Nanobody substitutions against a DUF732 protein of Xylanimonas cellulosilytica

A tryptophan, the only one in the target sequence, sits on a helix of the site considered here, among other helical residues and short loops. The target is a DUF732 domain-containing protein from Xylanimonas cellulosilytica, possibly a single domain of it, and the binder is a nanobody.

Target sequence: MAVAAVLVLLTACSDDHAEFIERARASLDEGGNQNVSSMSDDDLADIGTAICLIATTEDPGLFQEAVDRAAIYHEQIGSQDDWDRLLVIAHETLCPEADPG

Starting nanobody: QVQLQESGGGLVEAGGSLRLSCLGSGLSFRRLSMGWFRQAPGKEREFVASISSSGGSTNYADSVKGRFTISRDNAKNTVYLQMSSLKPEDTAVYYCAGEILGVWLVWGQGTQVTVSS

Computed backbone of the complex, before any changes:
């Protein structure tokens, strides 16, 4: 059950990610990212979920899975500036406990 | 949690020294390049120093070269920043960070360093 719950959490979070997705597309587009138009909403939801798990999980296995998932997108979102903006957006819209102040 | 926790900050007189520590929890610590950043009030966060996962390679911002030394003890999951010859300009919140595939994605909460004249 724990493994199944983990998989559902990583996948099902795409439905709860509407604000993250909207702000992430806008931020990447304004930053001049040339790949954002080819990224699906599910791709962006994956990124948001991975950012939050990296920031908040207590489980080393889940941490590594989140790192591996974020790494899928490093070619599409390769700049530190783009990642920095996505981190802020994810912390504001998906995982406020990761941003203590 | 797999988090980075900084400690060792405080108030020190100019010319003094401090040693910051960054404790990483989690099994992936040994695979991360680690770094220190700082942010003074009203300024952007800036790079201070980095160290490769093995400890074999280090980099420093020009403003701290010769005064600061980064090191790591992977057995203790800890990264250190030895700061010497401190100046009022070094006053900032210091953050520990972990690098994943060329991007700094793991961040600590920060520790305040204040250098008085």

All structures and binding outcomes are computed predictions, not measurements. Residues are numbered sequentially along each chain, without an antibody numbering scheme. Each trial alters the working design, the best so far, and is compared with it. The first working design is the starting nanobody, which cannot be placed on the target with confidence.

(1) L27Y/L105F is predicted to bind worse than the starting nanobody. Aromatic rings replace leucines in CDR1 and CDR3, but neither sequence has a dependable pose, so contacts cannot explain the difference.

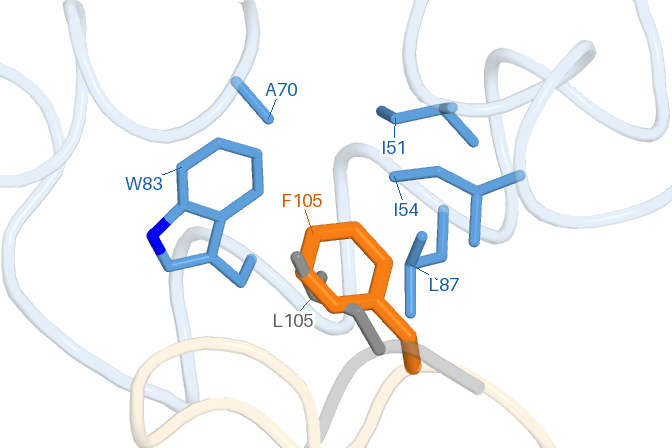
Binder substitution L105F with target I54, W83 and L87; in the close-ups the old side chain is gray, the new one orange and target residues blue. Each close-up shows one of several predicted models, with close polar atoms joined by dashes; the description keeps to bonds found in a majority of the models.

(2) With L105I/V106R, predicted affinity decreases. These CDR3 substitutions exchange leucine for its β-branched isomer and put a positive charge beside it. The placement remains uncertain and offers no structural explanation, and the working design is unchanged.

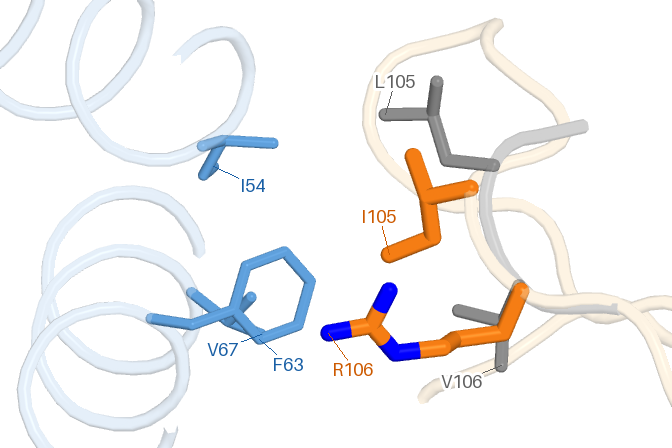
L105I/V106R with target I54, F63 and V67, the old binder laid onto the new pose.

(3) L101W/G102Q/V106F is a poorer predicted binder. All three substitutions enlarge CDR3 residues, and one removes a flexible glycine. Again there is no reliable complex to interpret, and the starting sequence stays.

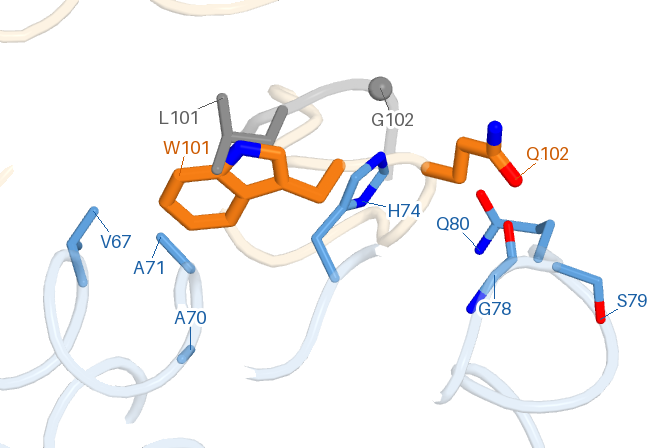
L101W/G102Q with target V67, A71, H74 and Q80.

(4) S28E/L101F is predicted to bind far better and becomes the working design. A credible pose now emerges, in which the CDR3 residue F101 lies against target A70, A71, H74 and W83. Small alanines can leave room for a flat ring, while histidine and tryptophan offer it aromatic neighbours. E28, in CDR1, makes no consistent contact. The structure thus points to the phenylalanine, although the paired substitutions cannot be credited separately.

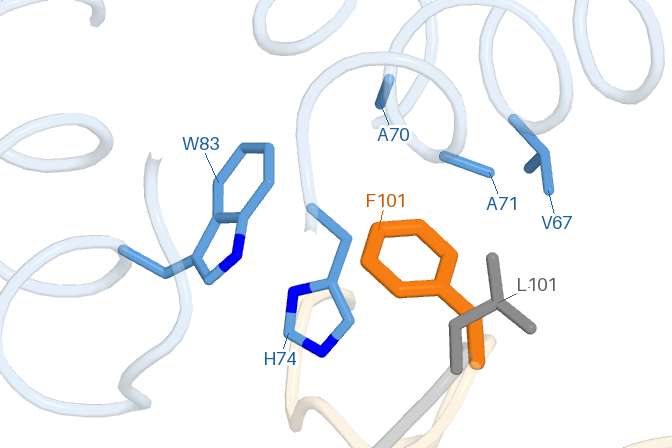
L101F with target V67, A70, A71, H74 and W83.

(5) F101Q/V103I, both in CDR3, is predicted to diminish binding. Q101 keeps only target H74 among the ring's former partners, and binder L27 loses target F63. I103 reaches further than valine, adding target H74 and Q80 to W83. The likely reading is that this gain cannot offset a polar amide at a largely nonpolar patch, and neither substitution is kept.

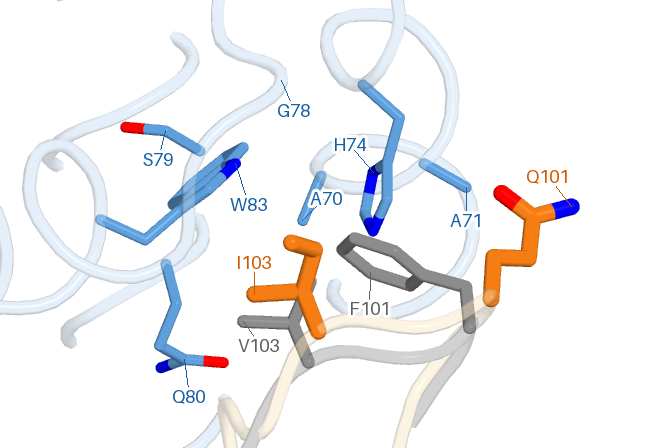
F101Q/V103I with target A70, A71, H74, Q80 and W83.

(6) At the same positions, F101Y/V103M is predicted to be severely damaging. The pose becomes unreliable, leaving no trustworthy counterpart to the packing of binder F101 and V103 around target W83. The added hydroxyl may fit poorly beside the target's alanines, but the methionine could also be responsible.

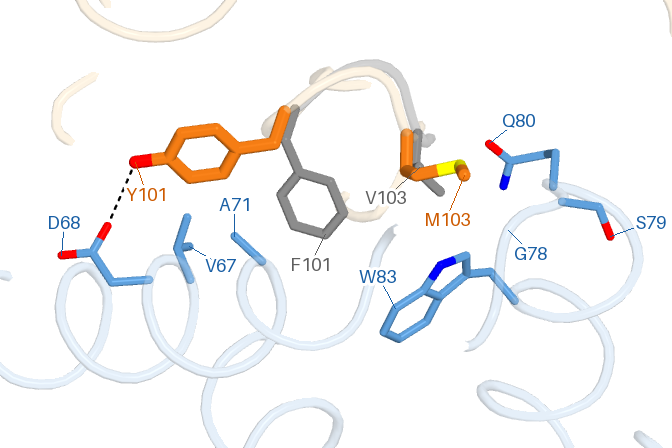
F101Y/V103M with target V67, A71, Q80 and W83.

(7) Predicted affinity increases with G26Y/L27I/V103Y, and all three substitutions are carried forward. In CDR3, where valine met only target W83, Y103 also covers G78, S79 and Q80 and hydrogen-bonds to the G78 backbone. A ring plausibly suits this loop because glycine leaves the main chain exposed. In CDR1, Y26 grazes target T57 and F63, whereas glycine grazed P60, and I27 gives up leucine's contact with F63. Binder V106 picks up that target ring, while L105 loses target L87. No single substitution is isolated as the cause.

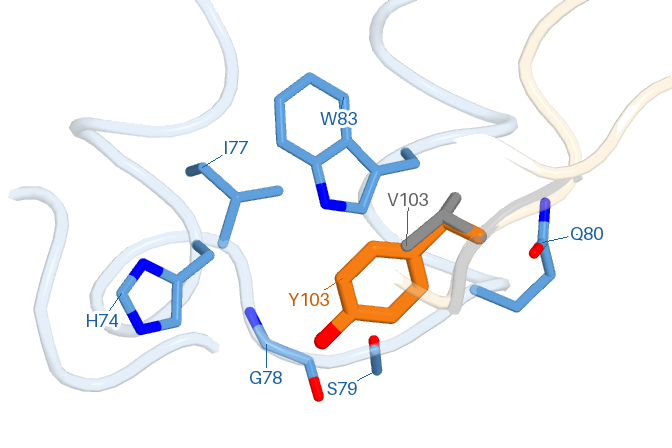
V103Y with target G78, S79, Q80 and W83.

(8) E28D/F101W is predicted to bind worse. The shorter D28 loses a faint contact with target P60. W101 retains target A70, A71 and H74 and adds V67, but no longer meets W83, while binder Y103 gains target H74. The larger indole may sit less well between the helices than a phenyl ring, and the working design keeps E28 and F101.

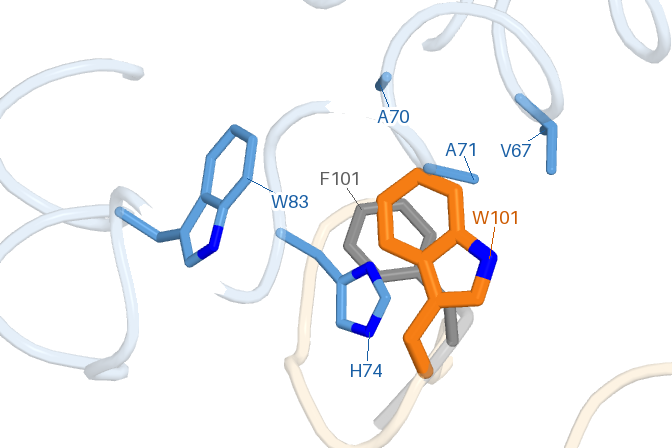
F101W with target V67, A70, A71, H74 and W83.

(9) E28F/L105F is a much poorer predicted binder. In the working design, E28 only brushes target P60 and L105 rests on target W83; with phenylalanine at both positions, no dependable pose remains. Crowding beside W83 is conceivable, but the contacts do not establish it.

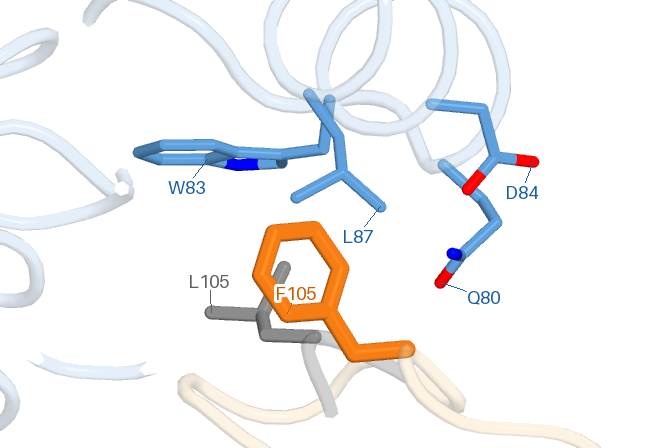
L105F with target Q80, W83, D84 and L87.

(10) Y26I/I100V is predicted to boost binding and gives the new working design. Where tyrosine made glancing contacts, I26 packs against target E58, P60 and F63, suggesting that a compact branched side chain suits this junction of loop and helix. In CDR3, V100 preserves isoleucine's contact with target V67, which binder F101 now reaches too. Either better CDR1 packing or the trimming of position 100 could contribute.

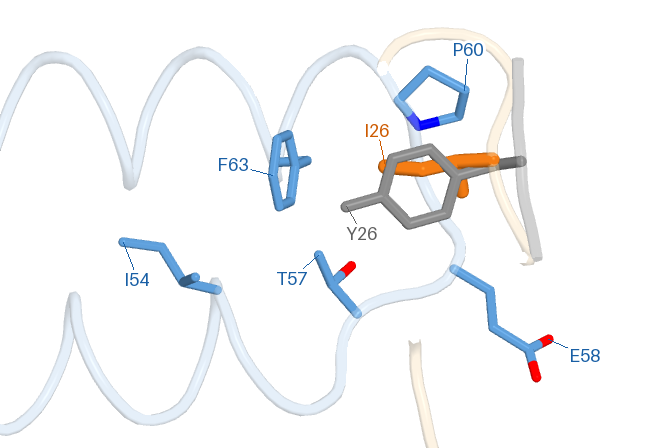
Y26I with target T57, E58, P60 and F63.

(11) For I26L/Y103N, predicted affinity decreases. L26 has the same target partners as isoleucine. N103, however, keeps only target W83, losing the packing along G78, S79 and Q80 and the backbone hydrogen bond. Asparagine is probably too short to span this surface, and the pair is discarded.

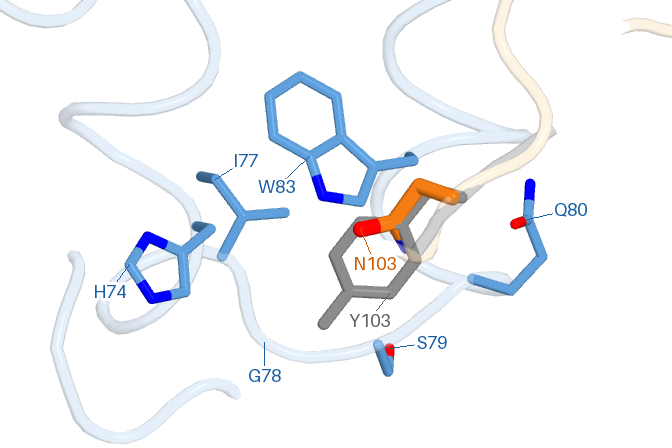
Y103N with target G78, S79, Q80 and W83.

(12) V100S/W104H is predicted to bind far worse. Before substitution, V100 contacts target V67, and W104 lies against target Q80 and hydrogen-bonds to it through the binder backbone. Afterwards the nanobody has no reliable placement. Both CDR3 residues become smaller and more polar, so lost hydrophobic packing is a reasonable, unproven explanation.

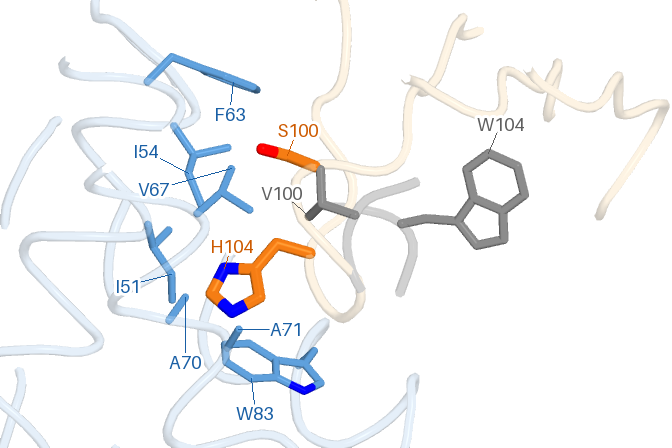
V100S/W104H with target F63, V67 and W83, the variant laid onto the earlier design's pose.

(13) I26L/F101R/L105T is predicted to diminish binding sharply, and its pose is too uncertain to read. Leucine at 26 preserved its contacts in trial 11, so suspicion falls on CDR3. Arginine brings charge to the position that faced target V67, A70 and A71, and threonine shortens a leucine that in the working design bridges target W83 and L87.

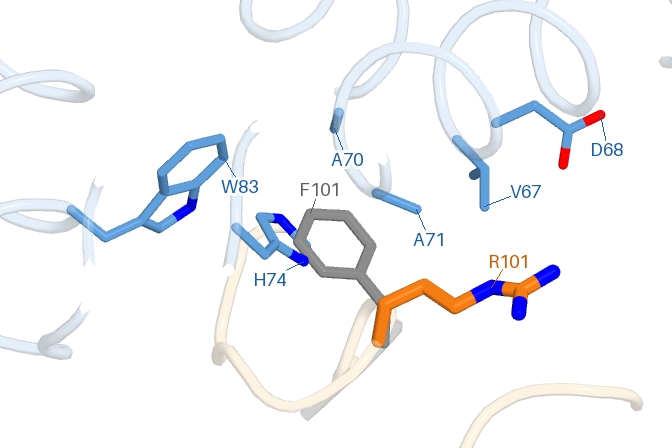
F101R with target V67, A70, A71, H74 and W83.

(14) Predicted affinity falls steeply with F29L/L105R, and no credible complex is obtained. The substitutions remove a CDR1 ring that packed against target F63 and put a charge where leucine met target W83 and L87. Either could disrupt a hydrophobic contact, and both original residues are retained.

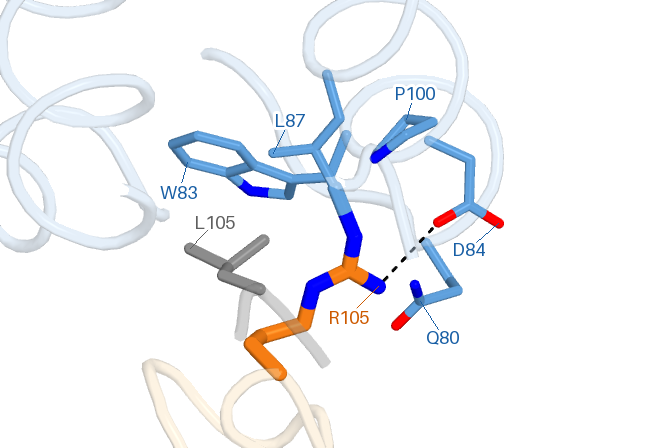
L105R with target Q80, W83, D84 and L87.

(15) F101G/Y103S is a far poorer predicted binder. With both CDR3 rings gone, G101 offers only a backbone hydrogen bond to target H74. S103 hydrogen-bonds to target H74 and W83 and still touches the latter, but leaves the G78 loop. Binder Q3 also loses its bond to the target I54 backbone, and I26 loses target E58. The new polar contacts apparently cannot replace broad aromatic packing.

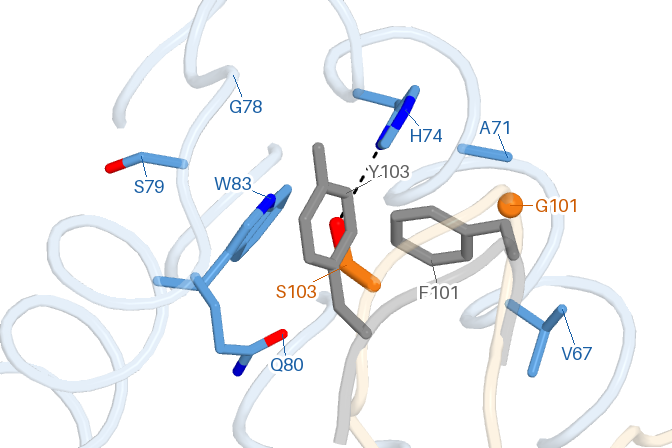
F101G/Y103S with target A71, H74, G78 and W83.

(16) L105Y/V106L is predicted to be highly damaging. It enlarges adjacent CDR3 residues, of which L105 contacted target W83 and L87, and V106 contacted target F63. The variant cannot be positioned with confidence. The result echoes the earlier trials with a ring at 105 and may reflect limited space, though each included another substitution.

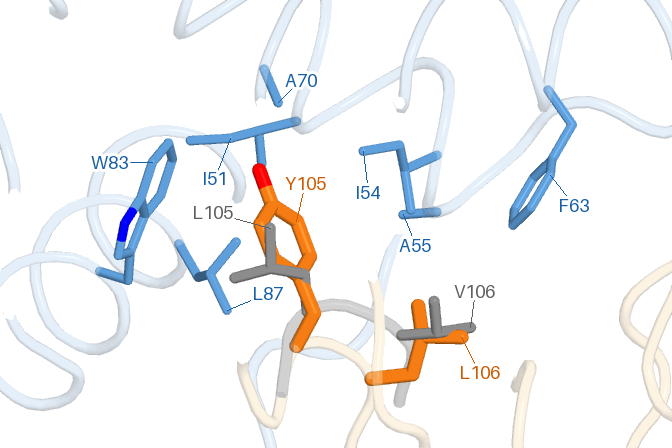
L105Y/V106L with target I54, F63, W83 and L87.

(17) I26F/Y103R is predicted to bind worse. F26 keeps target F63 but loses E58 and P60. R103 preserves the hydrogen bond to the target G78 backbone and contacts S79 and W83, yet no longer packs against G78 or Q80. Binder F29 and F101 also lose target F63 and V67, respectively. Keeping the hydrogen bond seems insufficient when packing thins in both binder loops.

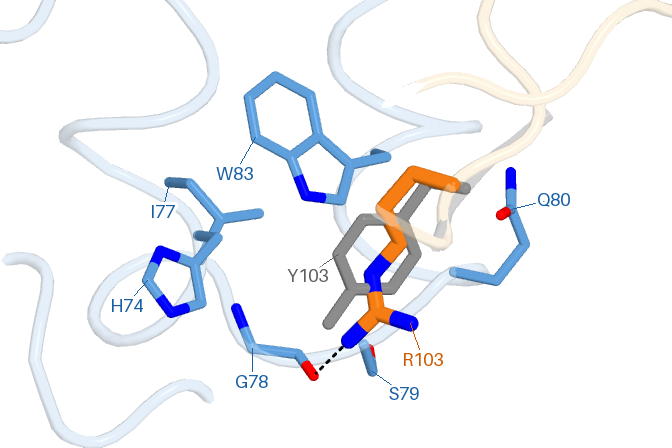
Y103R with target G78, S79, Q80 and W83.

(18) With R31Q/F101L/L105T, predicted affinity decreases greatly. CDR1 position 31 skims target Q64 before and after. L101 keeps target V67, A70 and A71 but loses the packing against H74 and W83, gaining a backbone hydrogen bond to H74. T105 trades target L87 for I54 and adds a hydrogen bond to its retained W83 contact. Binder Y103 gains target H74 and I77, while V106 loses target F63. As in trial 15, extra hydrogen bonds do not appear to compensate for lost nonpolar packing.

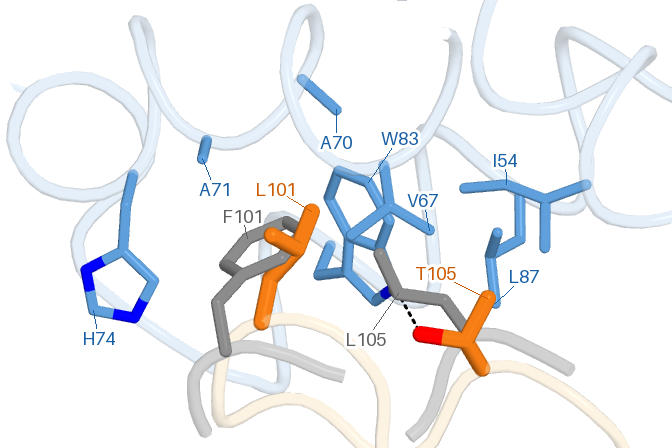
F101L/L105T with target I54, V67, H74, W83 and L87.

(19) L32I/Y103F is predicted to be tolerated, with about the same binding, and the working design stands. F103 still covers target G78, S79, Q80 and W83 without tyrosine's hydrogen bond. In CDR1, I32 loses a marginal contact with target F63, while I27 gains target P60. Unless these shifts mask a cost, the ring at 103 matters more than its hydroxyl.

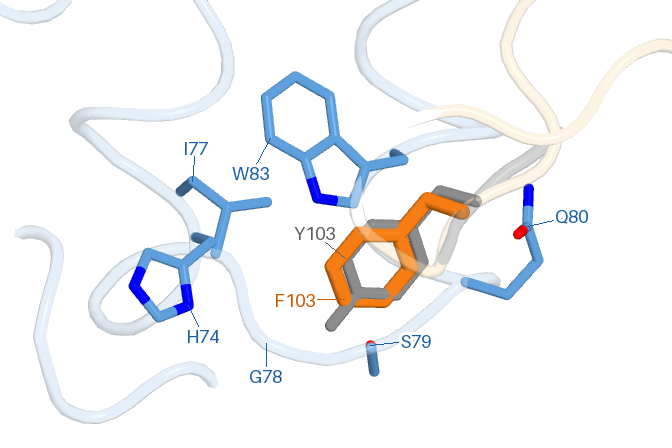
Y103F with target G78, S79, Q80 and W83.

The best design overall is that of trial 10, which carries G26I/L27I/S28E/I100V/L101F/V103Y. It has a confidently modelled interface and is predicted to bind far better than the starting nanobody.

Final nanobody: QVQLQESGGGLVEAGGSLRLSCLGSIIEFRRLSMGWFRQAPGKEREFVASISSSGGSTNYADSVKGRFTISRDNAKNTVYLQMSSLKPEDTAVYYCAGEVFGYWLVWGQGTQVTVSS

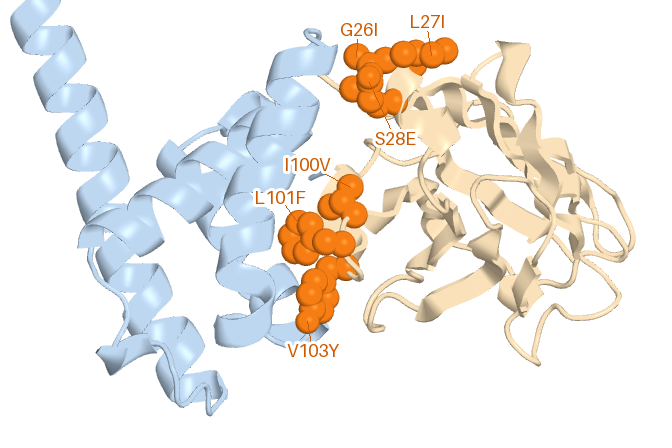
The final complex, with the target pale blue, the binder pale orange and side chains that differ from the start as orange spheres.

The predictions favor a binder that surrounds target W83 with nonpolar CDR3 side chains. Phenylalanine is preferred at binder position 101, where it spans target V67, A70, A71, H74 and W83. Position 103 suits tyrosine or phenylalanine laid along target G78 to Q80, and position 105 suits leucine against target W83 and L87. Binder V100 and W104 extend this surface to target V67 and Q80.

A second patch, around target P60 and F63, favors isoleucine at binder position 26, supported by E28, F29 and V106. Two untested framework residues add polar contacts: binder Q3 hydrogen-bonds to the backbone of target I54 and T57, and binder R45 forms a salt bridge with target D84.

Because substitutions always came in groups, preferences at single positions remain inferences. With that limit, the predictions argue against replacing F101 with smaller, polar, charged or even larger aromatic residues, against removing the ring at 103, against bulk or polarity at 105, and against trading close packing for additional hydrogen bonds.